# A minibinder against a UstS-like glutathione S-transferase domain

The binder covers a largely helical surface that combines aromatic and small aliphatic side chains with several arginines, bordered by a proline-rich loop and the end of the chain. This surface belongs to a glutathione S-transferase UstS-like C-terminal domain-containing protein from leotiomyceta. Every structure and binding outcome described here is computed, not measured.

Target sequence: MDSTPIALFLESTYPAPPLTPPSGHDLAIQSRARAAVGPAFRTSITPRELRILSPRSQEYFRRTREAALGVQRLEELLEPPGKEEEVWRGVEGAMREVGEMMRTSKAEGPFVLGERPCQTDFWIAGALQAARVVDEGVWRRVVAFPGFAEVYGACEGWMGKMD

Starting design, a minibinder of 85 residues: MSVDEIIDYIEKLLDDSDDDDVNAYITIESEEQFKEVLKKLRELLKKKEDIFLEKFLDIIITDKDGNIYYVLHFNPGLPIFFKEN

Here is the predicted structure of the unmutated complex.
Amino acid sequence: MDSTPIALFLESTYPAPPLTPPSGHDLAIQSRARAAVGPAFRTSITPRELRILSPRSQEYFRRTREAALGVQRLEELLEPPGKEEEVWRGVEGAMREVGEMMRTSKAEGPFVLGERPCQTDFWIAGALQAARVVDEGVWRRVVAFPGFAEVYGACEGWMGKMD
Amino acid sequence: MSVDEIIDYIEKLLDDSDDDDVNAYITIESEEQFKEVLKKLRELLKKKEDIFLEKFLDIIITDKDGNIYYVLHFNPGLPIFFKEN
Repeated sequence: MDSTPIALFLESTYPAPPLTPPSGHDLAIQSRARAAVGPAFRTSITPRELRILSPRSQEYFRRTREAALGVQRLEELLEPPGKEEEVWRGVEGAMREVGEMMRTSKAEGPFVLGERPCQTDFWIAGALQAARVVDEGVWRRVVAFPGFAEVYGACEGWMGKMD
Repeated sequence: MSVDEIIDYIEKLLDDSDDDDVNAYITIESEEQFKEVLKKLRELLKKKEDIFLEKFLDIIITDKDGNIYYVLHFNPGLPIFFKEN
């Protein structure tokens, strides 16, 4: 990804860009966070997402995801009983590891790079809020991890509804 | 930039990008412009619904001084909005 944000930042007149520029640490956090939650969201979010989509989007989403995942029905991802809990147990270690990475700059502030938010903070908080809209139970599982909880909390005051 | 130019810019990014992750950085000149951008962005979401089901899109909207005015985060199929208070 060539970063248009970096070019805009460099061309902008100081004094204040509102976001901390991208670095290796925040991008590593985002990459690892995607890898940790991916398997869990595939089981917990994907089959539940249908109920918040329009009928047209449901048809497209179901067709494409059932083909990609090799299932006849997305609901199979939550079957049999106990599968969801087993998947979440399987990602627990990775979730804890990336959660600790999110806390590296805790002394400086609540965001992954410290005092000011970066794009990774909003990506994490946005993904968590999207999960919450689909199923609050899934959101509750993620925010049980301290690093995720703290980033979500730091961004919560910035959240609003689309007018 | 005009409201129409802002919307055309976002649409072009969505159409031309090969990446699953797209970032747009927008400067607005007034709250009135921002409201019109949001209105037209809702229309664009309906027009490009399938693309929004496949891509993560971050739109960061700043005021003339560079302060964050708004952040739009699109997780596939679901827009999430952040606003500085």

Each trial alters the running best, initially the starting design, and is compared with it. All changes are made in the binder.

## Helix 2 and strand 1

Trial 1 is p.Leu53Glu. In helix 2, the binder's Leu53 rests against the target's own Leu53, Ser57 and Tyr60, and its backbone hydrogen-bonds to target Arg65. The predicted effect on binding is negative, and the change is dropped. The variant cannot be placed reliably on the target. A carboxylate probably suits this partly nonpolar pocket poorly, since it must shed water to enter.

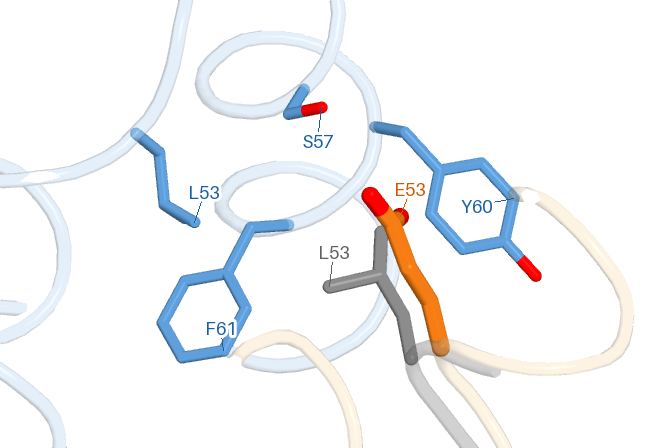
The site of p.Leu53Glu with target Leu53, Ser57, Tyr60 and Phe61, showing the old side chain in gray, the new one in orange and target residues in blue. Only one of the repeated predictions is pictured each time, with dashes for its possible hydrogen bonds; the text counts only contacts that most of the models share.

Trial 2 is p.Asp21Phe, in strand 1, where the aspartate forms a salt bridge with target Arg34. The change is a large predicted gain for binding and becomes the running best. Phe21 lies against target Arg34 and Trp123. The binder shifts, gaining contact with target Cys118 but losing its salt bridge to Arg65 and its contacts with Leu19. An aromatic ring can cover both an arginine and a tryptophan, which likely outweighs an exposed ion pair.

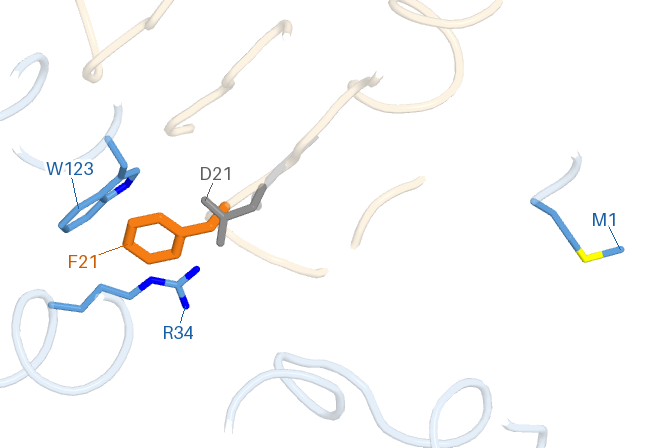
The site of p.Asp21Phe with target Arg34 and Trp123.

Trial 3 is p.Glu49Lys, in helix 2, where the glutamate hydrogen-bonds to target Ser57. Modelled engagement of the target wanes sharply, so Glu49 stays. No dependable bound arrangement emerges. Lysine cannot accept the serine's hydrogen bond, and its positive charge may be repelled by nearby target Arg56.

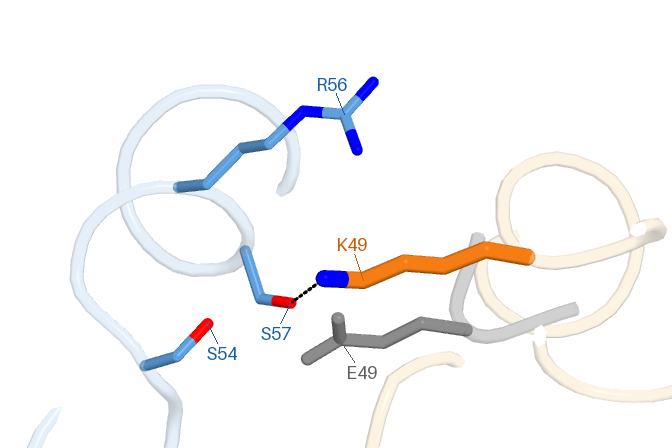
The site of p.Glu49Lys with target Ser54, Arg56 and Ser57.

## The sheet and its flanking contacts

Trial 4 is p.His73Gln + p.Ile80Thr. The binder's His73, in strand 3, meets target Trp123 and Gly126, while its Ile80, in strand 4, covers target Gly126, Gln129 and Ala130. The computed effect on binding is strongly negative, and neither change is kept. The variant's position on the target is uncertain. Threonine may leave the small residues of the target helix poorly covered, but this trial cannot separate the two changes.

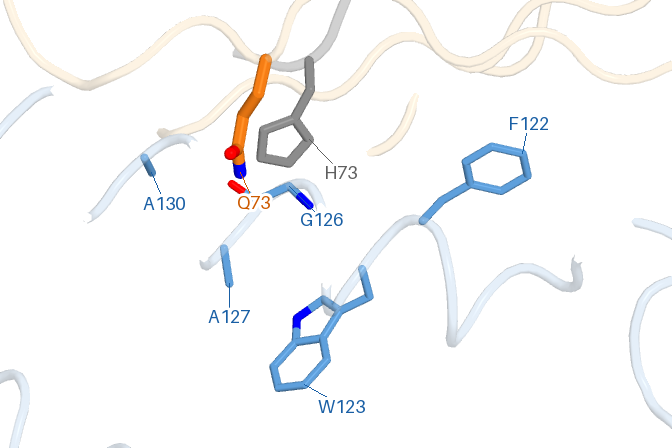
The site of p.His73Gln with target Phe122, Trp123, Gly126, Ala127 and Ala130.

Trial 5 is p.Asn23Ser + p.Leu53Glu. Asn23 in strand 1 hydrogen-bonds to target Gln119, and the binder's Leu53 touches target Ser57 and Tyr60, with its backbone bonded to Arg65. The pair is a large predicted loss for binding and is discarded. Again the binder finds no well-defined position. Glu53 was already unfavorable alone, and serine may be too short to reach the target glutamine, though its share is unknown.

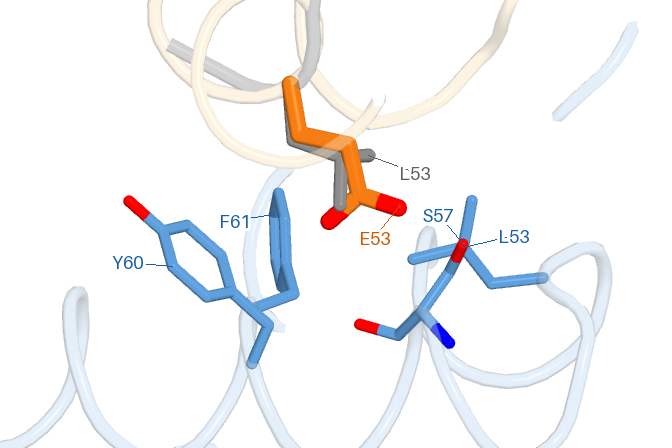
The site of p.Leu53Glu with target Leu53, Ser57, Tyr60 and Phe61, the variant overlaid on the earlier design's pose.

Trial 6 is p.Asn23Asp + p.Glu84Asp. The binder's Asn23 bonds to target Gln119, and Glu84, in its tail, leans on target Trp158. Predicted engagement falls steeply, and the running best stands. The complex is too uncertain for contacts to be read. Aspartate lacks asparagine's hydrogen-bond donor and has less aliphatic length than glutamate to offer a tryptophan, so either change could be responsible.

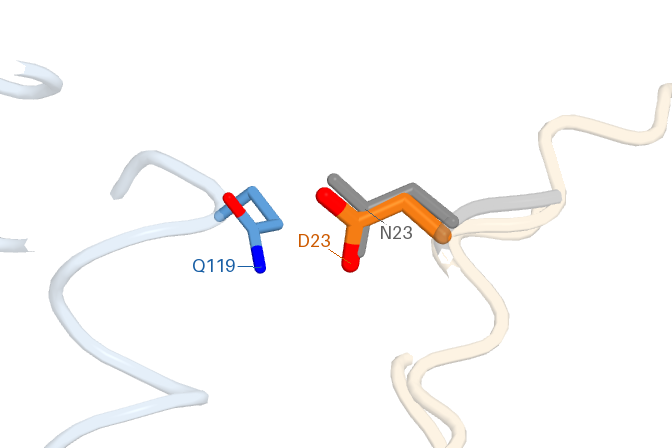
The site of p.Asn23Asp with target Gln119, the variant overlaid on the earlier design's pose.

Trial 7 is p.Phe21Val, replacing the ring that lies against target Arg34 and Trp123. The expected effect on binding is strongly negative, so Phe21 remains. Val21 only grazes target Gln30, Arg34 and Trp123. The binder moves, recovering the salt bridge to target Arg65 but losing contacts with Cys118, Gly126 and Met162. Hydrophobicity alone seems insufficient here: the site apparently needs the reach and flat face of a ring.

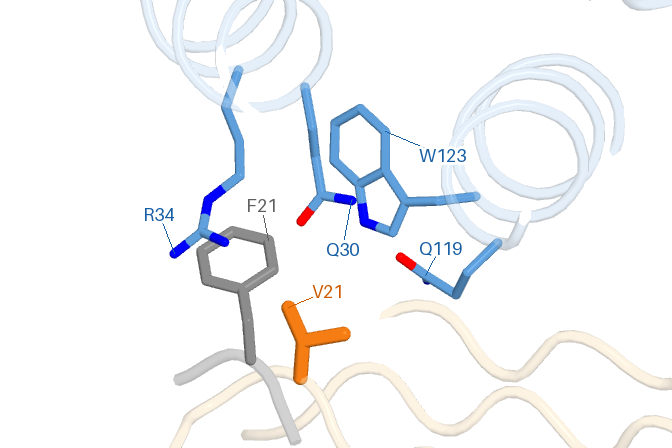
The site of p.Phe21Val with target Gln30, Arg34, Gln119 and Trp123.

## Strands 3 and 4 and their loops

Trial 8 is p.Pro76Gln + p.Phe81Tyr. The binder's loop residue Pro76 brushes target Glu49 and Arg65. Its Phe81, in strand 4, pairs backbone to backbone with target Gly160 and touches Lys161 and Met162. The pair is a predicted gain for binding, and both changes enter the running best. Gln76 only skims target Glu49, Phe61 and Arg65, while Tyr81 keeps the backbone bond and the methionine contact. These contacts do not explain the gain, and neither change can be credited separately.

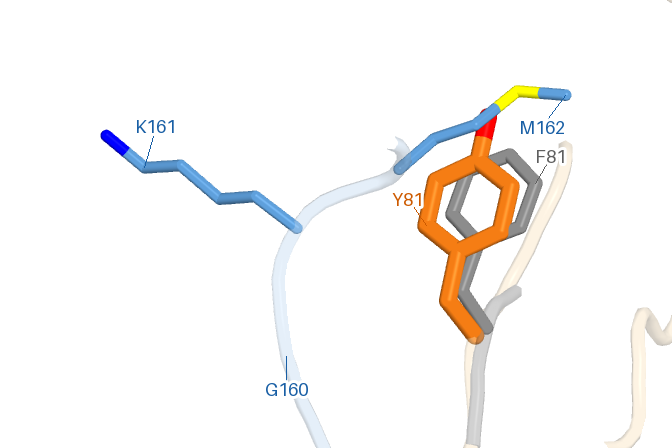
The site of p.Phe81Tyr with target Gly160, Lys161 and Met162.

Trial 9 is p.His73Asn, at the histidine that meets target Trp123 and Gly126. Computed engagement weakens greatly, and the change is not kept. Asn73 still touches the glycine but loses the tryptophan, and the binder shifts. Asparagine is probably too short to fill the space beside this target helix.

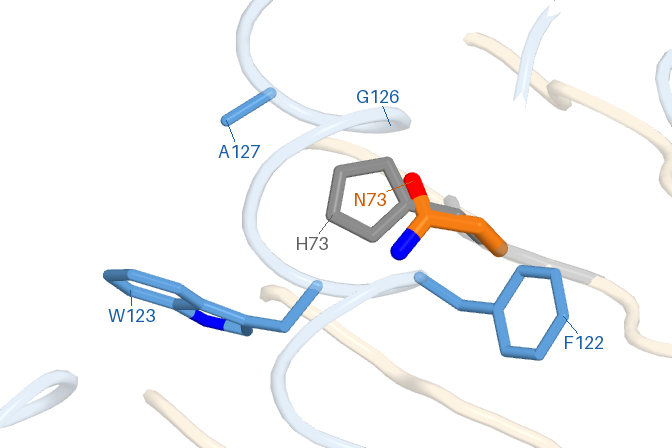
The site of p.His73Asn with target Phe122, Trp123, Gly126 and Ala127.

Trial 10 is p.Lys83Arg, in strand 4, where the lysine's backbone hydrogen-bonds to that of target Trp158. The predicted effect on binding is neutral, and Lys83 is retained. Arg83 makes the same bond. Because the contact runs through the main chain, swapping one long, basic side chain for another likely matters little.

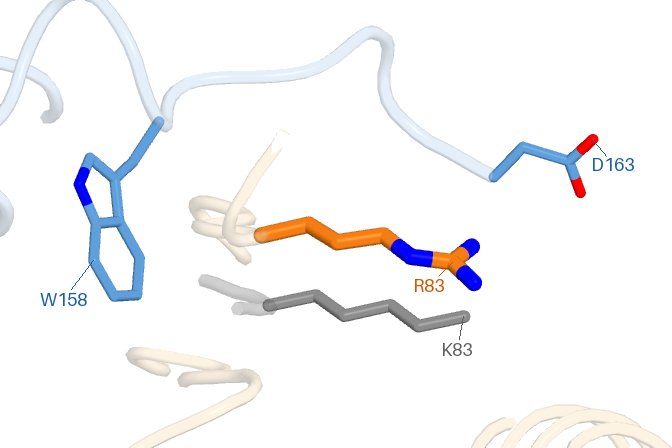
The site of p.Lys83Arg with target Trp158 and Asp163.

Trial 11 is p.His73Ile, again at the binder residue facing target Trp123 and Gly126. The change is a large modelled loss for binding, so His73 stays. Ile73 holds no lasting contact with the target. The binder is displaced, and although it gains contacts elsewhere, its Phe21 leaves target Arg34 and its Asn23 loses the bond to target Gln119. A nonpolar side chain that branches close to the backbone may fit badly against this helix.

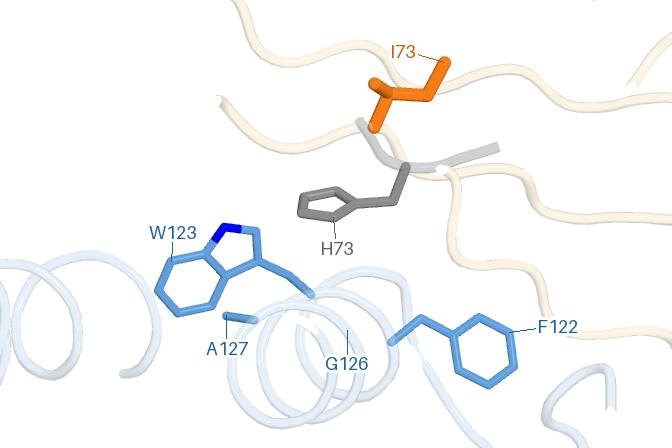
The site of p.His73Ile with target Phe122, Trp123, Gly126 and Ala127.

Trial 12 is p.Glu84Leu, in the tail, where the glutamate leans on target Trp158. Predicted engagement intensifies, and this variant becomes the running best. Leu84 nestles among target Pro17, Phe122 and Trp158. The binder adjusts, regaining contact with target Leu19 and the salt bridge to Arg65 while leaving Cys118. Leucine plausibly suits this nonpolar corner because it adds buried surface without bringing in a charge.

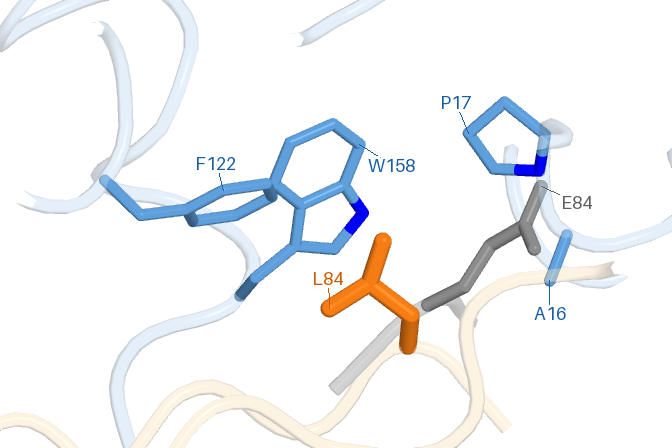
The site of p.Glu84Leu with target Ala16, Pro17, Phe122 and Trp158.

Trial 13 is p.Leu72Gln, in strand 3, where the leucine has only glancing contact with target Met162. The computed effect on binding is strongly negative, and the change is rejected. Gln72 hydrogen-bonds to the backbone of target Phe122, but the binder shifts, pulling its Phe21 off target Trp123 and its Asn23 off target Gln119. The leucine may mainly support the binder's own fold, and the new bond appears to be poor compensation.

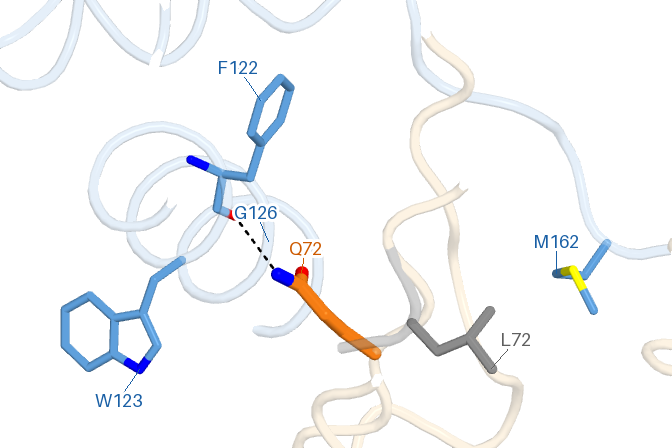
The site of p.Leu72Gln with target Phe122, Trp123, Gly126 and Met162.

## Helix 2 and the central strands

Trial 14 is p.Leu53Glu + p.Asp58Ser. The binder's Leu53 touches target Ser57 and Tyr60 and bonds through its backbone to Arg65, while its Asp58, in strand 2, hydrogen-bonds to target Gln119. The pair is a large predicted loss for binding and is set aside. Ser58 preserves the hydrogen bond, but Glu53 makes only faint contact with target Tyr60, Thr64 and Arg65. As the binder moves, its Ile68 leaves target Leu19 and Phe122. Glu53 is the likelier cause given trial 1, although Ser58 may contribute.

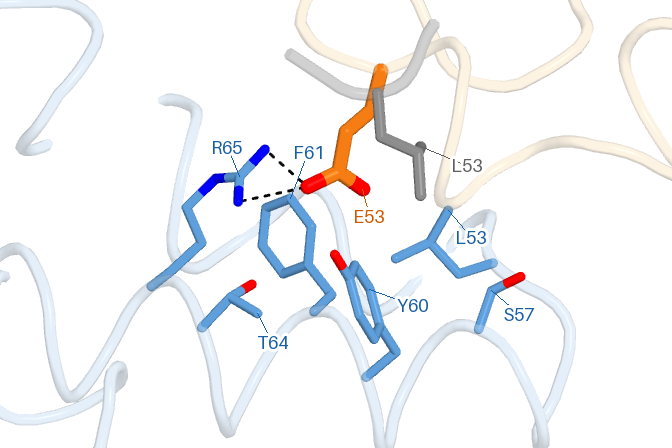
The site of p.Leu53Glu with target Ser57, Tyr60, Thr64 and Arg65.

Trial 15 is p.Val71Ile, in strand 3, where the valine sits against target Phe122. Modelled engagement wanes, so Val71 is kept. Ile71 still meets the phenylalanine, and the binder's Gln76 gains hydrogen bonds to target Glu49 and Arg65. However, binder Ile68 loses target Phe122, and binder His73 loses target Trp123. The extra methyl group may crowd an already snug fit.

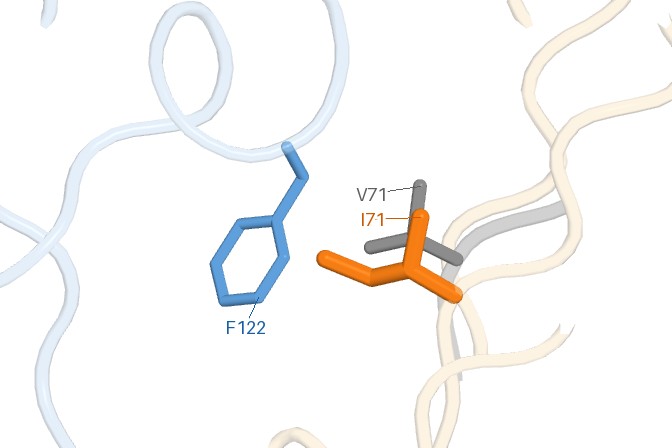
The site of p.Val71Ile with target Phe122.

Trial 16 is p.His73Gln. In the running best, the histidine touches target Trp123 and Gly126 and hydrogen-bonds to the backbone of Ala127. The predicted effect on binding is neutral, and the running best is unchanged. Gln73 bonds to the backbone of target Phe122 instead, while binder Phe56 picks up target Trp123 and binder Asp19 forms a salt bridge with target Arg34. Glutamine seems to offer histidine's combination of reach and polarity, which neither asparagine nor isoleucine has. This casts suspicion on p.Ile80Thr in trial 4, although the surrounding design differed then.

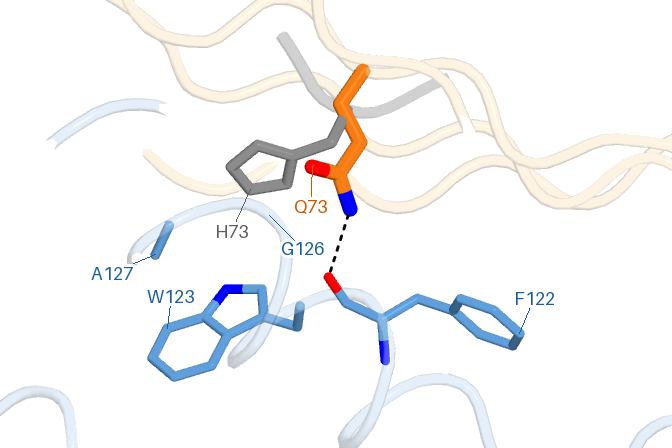
The site of p.His73Gln with target Phe122, Trp123, Gly126 and Ala127.

## What this target wants from a binder

The best design overall comes from trial 12 and carries p.Asp21Phe + p.Pro76Gln + p.Phe81Tyr + p.Glu84Leu. It is predicted to bind far better than the starting design, with a confidently modelled interface.

Final design: MSVDEIIDYIEKLLDDSDDDFVNAYITIESEEQFKEVLKKLRELLKKKEDIFLEKFLDIIITDKDGNIYYVLHFNQGLPIYFKLN

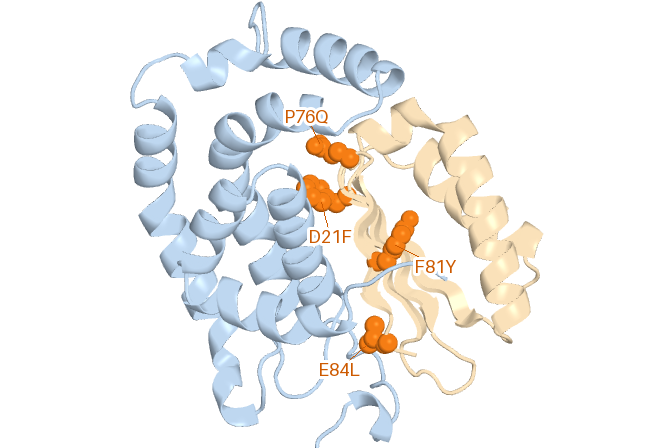
The whole final complex, with the target in pale blue, the binder in pale orange and the side chains that differ from the start as orange spheres.

The predictions favor nonpolar cover for the target's aromatic residues: a ring at binder position 21 against target Arg34 and Trp123, leucine at 84 beside target Phe122 and Trp158, and a compact valine at 71. Binder Ile68, Leu78, Ile80 and Phe82 extend this cover in the model, though none was changed alone. Position 73 appears to need a polar side chain with sufficient reach, either histidine or glutamine.

On helix 2, the predictions favor Leu53 against target Tyr60 and an acidic residue at 49 near target Arg56 and Ser57. Binder Asn23 and Asp58 hydrogen-bond to target Gln119, and positions 81 and 83 hold the end of the target chain through backbone bonds, with lysine or arginine acceptable at 83.

In the binder, the predictions argue against glutamate at 53, lysine at 49, valine at 21, isoleucine at 71, glutamine at 72, and asparagine or isoleucine at 73. They also suggest that a new hydrogen bond is a poor trade when it disturbs the contacts around target Phe122 and Trp123.